Mutating a nanobody against the RNA-binding protein YhbY

Target, the ribosome assembly RNA-binding protein YhbY from Calditrichota: MLSGKEKRALRAQGNQLRTEIWVGKEGISEGTLKALENSFNTKELVKIKLQENCPLEKQEVADILCRKTRSELVQILGNTILLYRPLPEEQ

Starting nanobody, with residues numbered sequentially along the chain: EVQLLESGGGLVQPGGSLRLSCAASGFSLIRPGMSWVRQAPGKGPEWVSGILGRGSKIYYADSVKGRFTISRDNSKNTLYLQMNSLRAEDTAVYYCARVLRIQDGYIILYRGQGTLVTVSS

A model of the two together, with the target as the first chain:
């Protein structure tokens, strides 16, 4: 799991990332989870944005996404969520 | 506290070999994204080699493929770089680094102090 030093460094780097995943009026869908999994297949740090019409709270979205993708929460800032997951290993 | 300490650098003739070590403390090297990065005098940093996860994915820059071998000893929490067939262009300070893959490449999260490798006749 990430150390506090690692989380601070990741938060600083998050400013340069573009949002890859949006969570809107349908909340977290199967499509949302698939898109996030696809991103984590090539990247370790992914930015998600909650749109204004999202029926879920920020912490609830973060908790669900972390659980379903086995990722770790780095930051919730405004309507953005920054998640970390190590790249998958080849079998 | 996280610490990375590189060692094994020195002066070597072209064609020679060196083995670099990186001792880690404050975290486990089993985590993905450990790399060797080098910086030649007056140049920007150049990624050399990386190892992911439990060691199942290993990558090399084209400039070092076939000559350099990255490995990890989990029992000693130590990362290694075996450098063979050294060339003058390999002269640089070598850093052990935690790197992360991102949407437009990768970032160096942190690195050690480095160890100098000089390849000269």
């Amino acid at each position: 799991m990430l150390s506090g030093k690692e989380k601070r460094a990741l938060r600083a780097q998050g400013n340069q990332l573009r949002t890859e995943i949006w969570v809107g009026k349908e909340g977290i869908s199967e499509g949302t989870l698939k898109a996030l999994e696809n991103s984590f297949n090539t990247k370790e740090l992914v930015k998600i944005k909650l749109q204004e019409n999202c029926p879920l709270e920020k912490q609830e979205v973060a908790d669900i996404l972390c659980r379903k993708t086995r990722s770790e929460l780095v930051q919730i800032l405004g309507n953005t969520i920054l998640l970390y997951r190590p790249l998958p290993e080849e079998q | 506290e996280v610490q990375l300490l590189e060692s094994g650098g020195g002066l070597v003739q072209p064609g020679g070999s060196l083995r670099l070590s990186c001792a880690a403390s404050g975290f486990s090297l089993i985590r993905p994204g450990m790399s060797w990065v080098r910086q030649a005098p007056g140049k920007g940093p150049e990624w050399v080699s990386g190892i992911l996860g439990r060691g199942s994915k290993i990558y090399y820059a084209d400039s070092v493929k076939g000559r350099f071998t990255i490995s990890r000893d989990n029992s000693k929490n130590t990362l290694y770089l075996q450098m063979n067939s050294l060339r003058a262009e390999d002269t640089a300070v070598y850093y052990c680094a935690r790197v992360l893959r991102i949407q437009d490449g990768y970032i160096i999260l942190y690195r050690g102090q480095g160890t100098l490798v000089t390849v000269s006749s």

The site on the target took in a helix bearing Lys5, Glu6, Ala9, Leu10 and Gln13, a loop with Leu17, Arg18 and Glu20, the segment from Thr42 to Leu45, and the stretch from Tyr84 to Glu90. The starting nanobody covered most of this surface with CDR3, while CDR1 reached the target's Met1, Glu6 and Pro86 and CDR2 lay along its acidic tail. All structures and outcomes here were computed, not measured in experiments.

In round 1, with the starting design as the current lead, L109Y replaced a CDR3 leucine that rested against the target's Glu6, Ala9 and Leu10. Predicted binding was weaker. The variant could not be placed reliably, perhaps because a tyrosine ring fitted poorly against the helix.

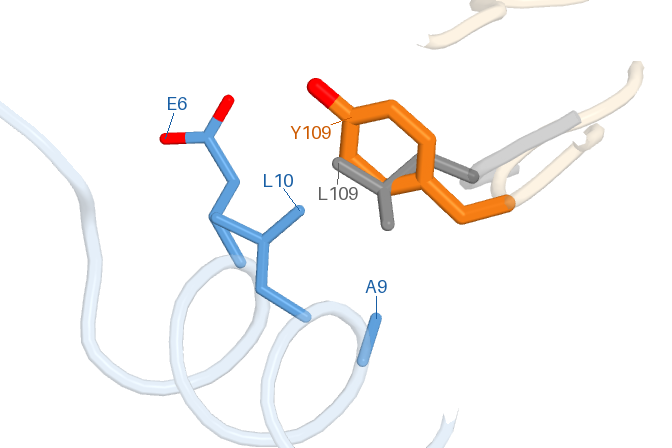
L109Y beside target Glu6, Ala9 and Leu10, with the old side chain gray, the new one orange and target residues blue. In every panel, a dashed line is a polar contact in that particular model; the text follows the consensus of the predictions, so the two can differ.

Round 2 tried L100W in CDR3, where leucine nestled among the target's Leu10, Glu44 and Tyr84. This variant was expected to be a weaker binder. Its position was uncertain, but tryptophan was probably too large for the space.

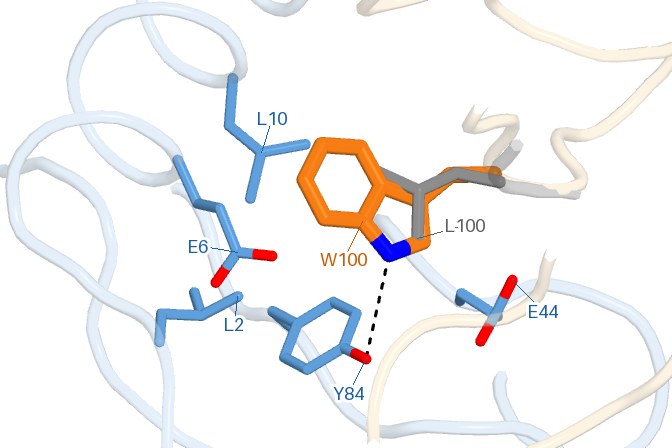
L100W with target Leu10, Glu44 and Tyr84 among the residues nearby.

D104S, in round 3, changed the CDR3 aspartate that formed a salt bridge with the target's Arg18. Predicted binding weakened, and no dependable pose emerged. Serine can form hydrogen bonds, but the missing negative charge likely mattered more.

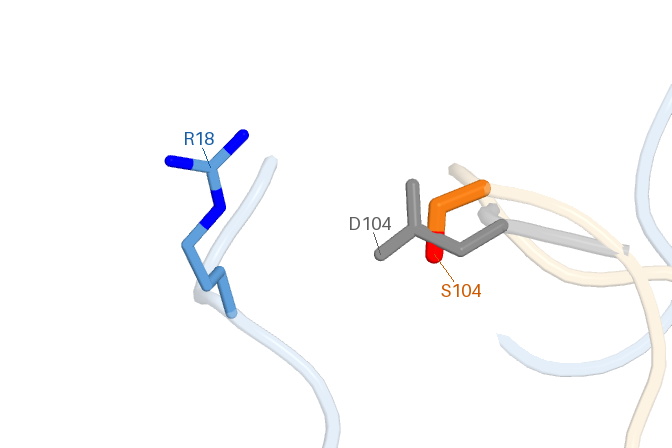
D104S beside target Arg18.

Round 4 put a hydrophobic residue opposite the same target arginine with D104L. Again the prediction was for weaker binding, without a trustworthy pose. Since polar and nonpolar replacements both fell short, the salt bridge was the likely reason to keep aspartate.

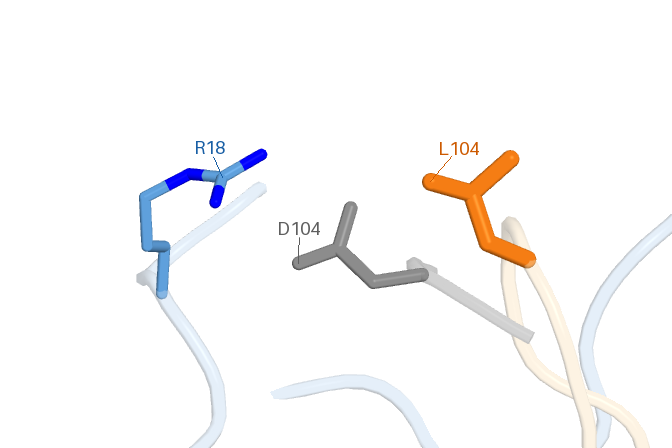
D104L, laid onto the earlier design's pose, beside target Arg18.

In round 5, Q103W replaced a CDR3 glutamine that lay against the target's Leu17, Arg18 and Lys43 and hydrogen-bonded to Glu20 and the Arg18 backbone. The result was expected to be a weaker binder. The complex was poorly defined, plausibly because a bulky indole could not reproduce the amide's hydrogen bonds.

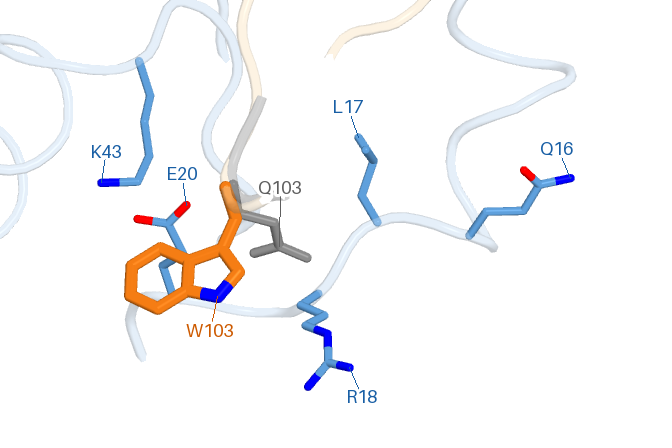
Q103W among target Leu17, Arg18, Glu20 and Lys43.

Round 6 introduced R101K in CDR3. The arginine had touched the target's Leu87 while its backbone hydrogen-bonded to Glu44. Predicted binding was far stronger, and this variant became the current lead. Lysine kept those contacts and also settled against Glu44. The nanobody shifted, bringing its framework Val2 onto target Lys5 and Glu6, while its Arg54 lost a backbone hydrogen bond to target Glu89 and its Lys57 left target Glu90. Removing the broad guanidinium group may have allowed a better overall fit.

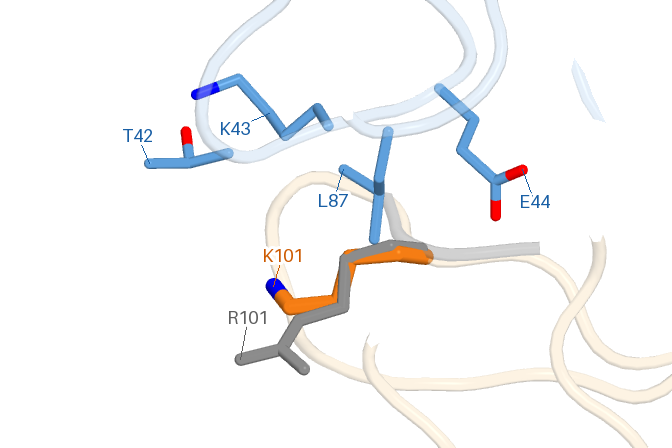
R101K with target Thr42, Lys43, Glu44 and Leu87.

Round 7 tested G53L at a CDR2 glycine that only grazed the target's Glu90. Predicted binding was essentially unchanged, so the mutation was not kept. The leucine's backbone hydrogen-bonded to target Glu89, and the pose moved: nanobody Pro32 and Leu52 met the target's tail, while Val2 left the helix. Gains at one edge apparently offset losses at the other.

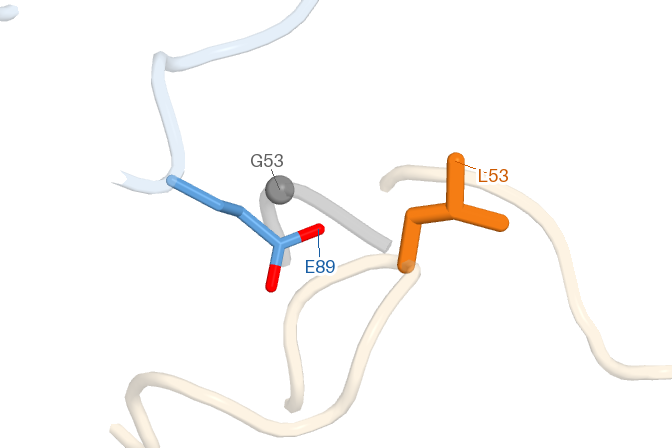
G53L beside target Glu89, with the old binder laid onto the new pose.

In round 8, Y110G removed a CDR3 tyrosine that leaned on the target's Lys5 and Glu6 and hydrogen-bonded to the latter. The variant was expected to be a much weaker binder and had no reliable placement. Losing the ring probably cost those contacts, and glycine may also have loosened the base of the loop.

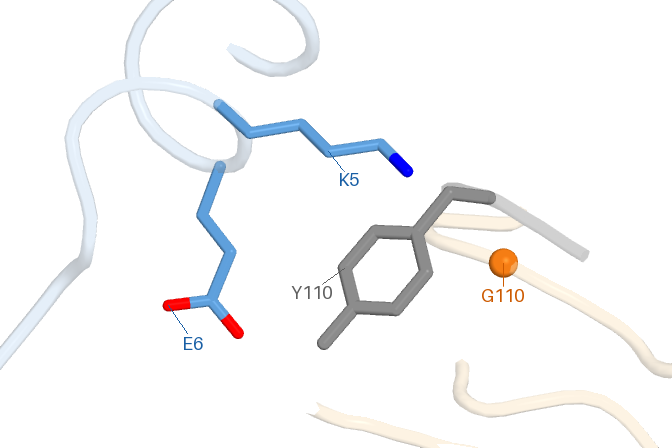
Y110G next to target Lys5 and Glu6.

Round 9 made I108Y, at a CDR3 isoleucine that just brushed the target's Gln13. Binding was predicted to be weaker. Tyrosine found no lasting contact, and nanobody Arg54 lost a hydrogen bond it had been making to the backbone of target Leu87. The added bulk seemed to unsettle the interface and offer nothing in return.

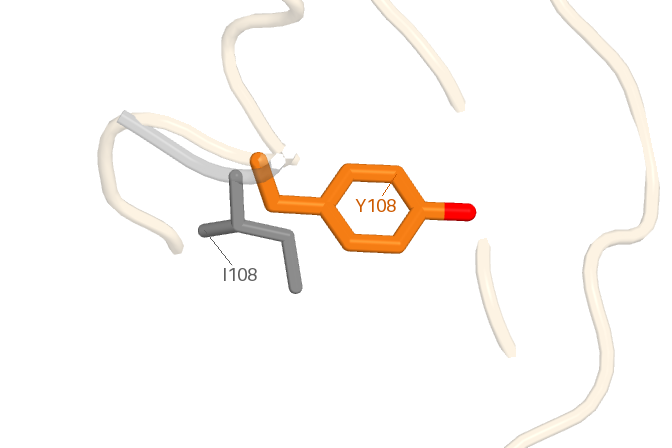
I108Y, with no target residue close enough to be drawn.

I107T, in round 10, altered the neighboring isoleucine, which lay against the target's Gln13. Predicted binding was stronger, and the mutation joined R101K in the current lead. Threonine held on to Gln13, and nanobody Leu100 now reached it too. A smaller, more polar side chain may have suited the glutamine and let the loop sit closer.

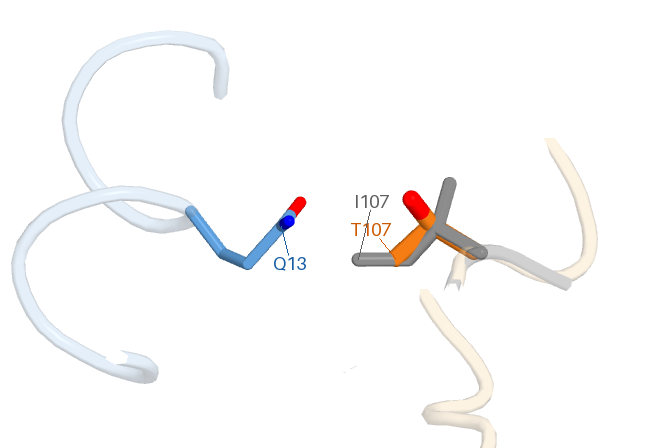
I107T against target Gln13.

Round 11 turned to CDR1 with R31V. This arginine had originally bonded to the target's Met1 and Glu6, but in the current lead it only touched Pro86. The variant was expected to be a stronger binder, making R31V/R101K/I107T the current lead. Valine preserved the proline contact, nanobody Glu1 gained a hydrogen bond to target Ser3, and nanobody Ser56 stopped packing against target Glu90. A compact hydrophobic group probably matched proline better than a long, unpaired charged one.

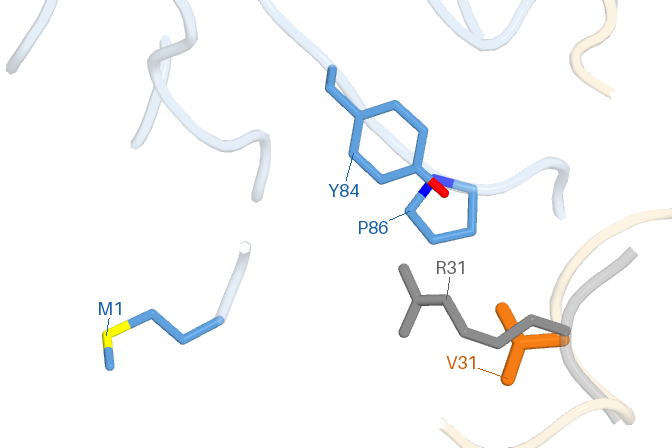
R31V with target Met1, Tyr84 and Pro86.

In round 12, G55R added a side chain at a CDR2 glycine with no consistent target contact. Predicted binding fell. Arginine lay against target Glu90, and nanobody Lys101 reached target Lys43. However, nanobody Arg54 lost its hold on target Leu87 and Glu89, and Glu1 its bond to target Ser3. These losses likely outweighed a new contact that formed no salt bridge.

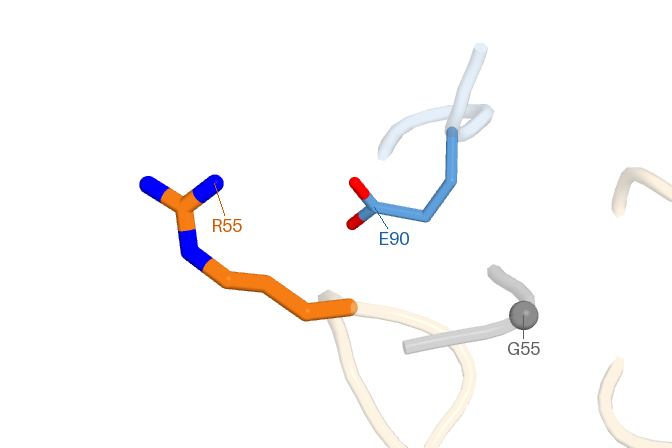
G55R near target Glu90, with the old binder laid onto the new pose.

Round 13 tried I102Q, where the CDR3 isoleucine sat against the target's Leu17. Far weaker binding was predicted, with no convincing arrangement of the complex. A polar amide was presumably a poor substitute in this hydrophobic pairing.

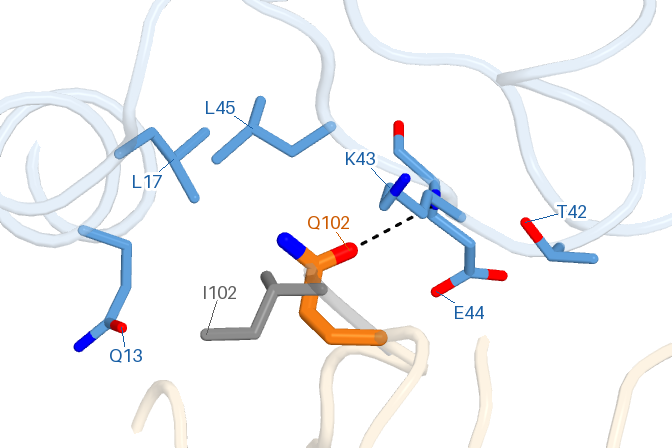
I102Q amid target Gln13, Leu17 and Thr42 to Leu45.

Round 14 brought K101V. The lysine touched the target's Glu44 and Leu87, hydrogen-bonded to Glu44 through its backbone, and by now also bonded to the Thr42 backbone. Predicted binding stayed about level, and lysine was retained. Valine kept the Glu44 and Leu87 contacts but not the Thr42 bond, while nanobody Glu1 and Leu100 parted from target Ser3 and Leu45, respectively. Positive charge thus seemed dispensable here. What lysine and valine shared, and arginine had lacked, was packing against Glu44.

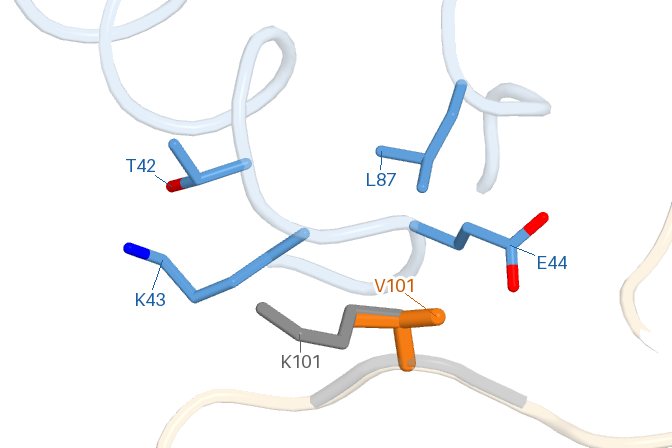
K101V with target Thr42, Lys43, Glu44 and Leu87.

In round 15, S56G removed a CDR2 hydroxyl that hydrogen-bonded to the target's Glu90. The variant was expected to be a weaker binder. Glycine made no stable contact, and nanobody Arg54 lost its bond to the backbone of target Leu87, suggesting that serine had also steadied the loop.

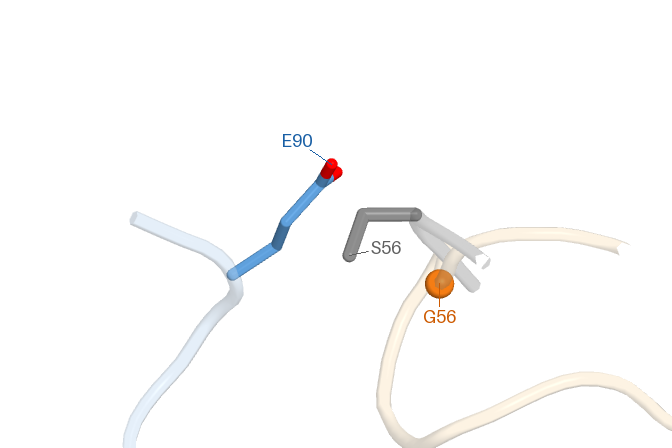
S56G near target Glu90.

Round 16 tested L109H, at the leucine then resting on the target's Ala9 and Leu10. Predicted binding came out weaker. Histidine kept those contacts, touched target Glu6 and hydrogen-bonded to its backbone. Nanobody Thr107 gained a bond to target Gln13, while Glu1 lost its bond to target Ser3. The contacts alone did not explain the outcome, though together with L109Y it hinted that this patch preferred an aliphatic side chain to a ring.

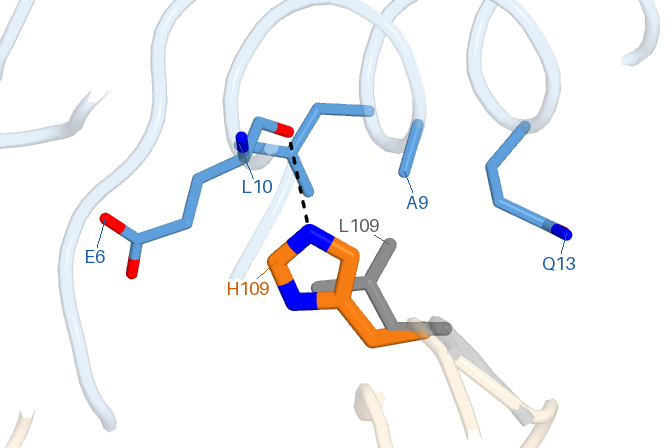
L109H along target Glu6, Ala9, Leu10 and Gln13.

The best design overall was R31V/R101K/I107T. It had a confidently modelled interface and was expected to be a far stronger binder than the starting nanobody.

Final sequence: EVQLLESGGGLVQPGGSLRLSCAASGFSLIVPGMSWVRQAPGKGPEWVSGILGRGSKIYYADSVKGRFTISRDNSKNTLYLQMNSLRAEDTAVYYCARVLKIQDGYTILYRGQGTLVTVSS

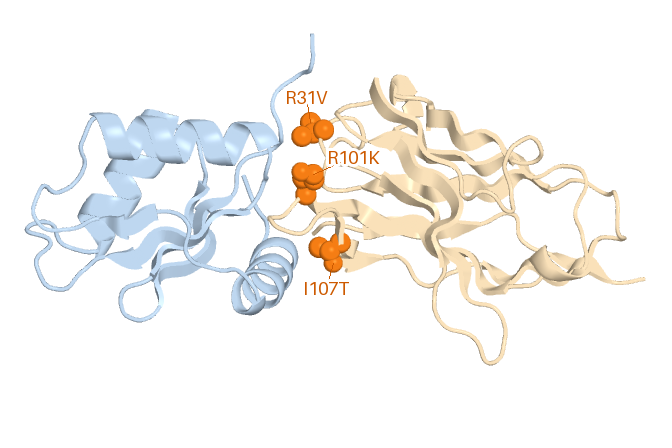
The whole final complex, with the target pale blue, the nanobody pale orange and the side chains of R31V/R101K/I107T as orange spheres.

For this target, the predictions favored an interface carried by CDR3. They preferred aliphatic side chains at nanobody Leu100, Ile102 and Leu109, against the target's Ala9, Leu10, Leu17 and Tyr84. Nanobody Gln103 supplied hydrogen bonds to the target's Glu20 and Arg18 backbone, and Asp104 a negative charge for that arginine. Position 101 did best with lysine or valine fitted against target Glu44, position 107 with a small polar threonine beside target Gln13, and position 31 with a compact valine on target Pro86. Nanobody Ser56 was worth keeping, as was Tyr110, although the tyrosine was not among the final design's contacts. The changes to avoid were new aromatic rings at the CDR3 positions tested, a polar residue at 102, loss of the charge at 104, glycine at 56 or 110, and arginine at 55, despite the acidic tail nearby.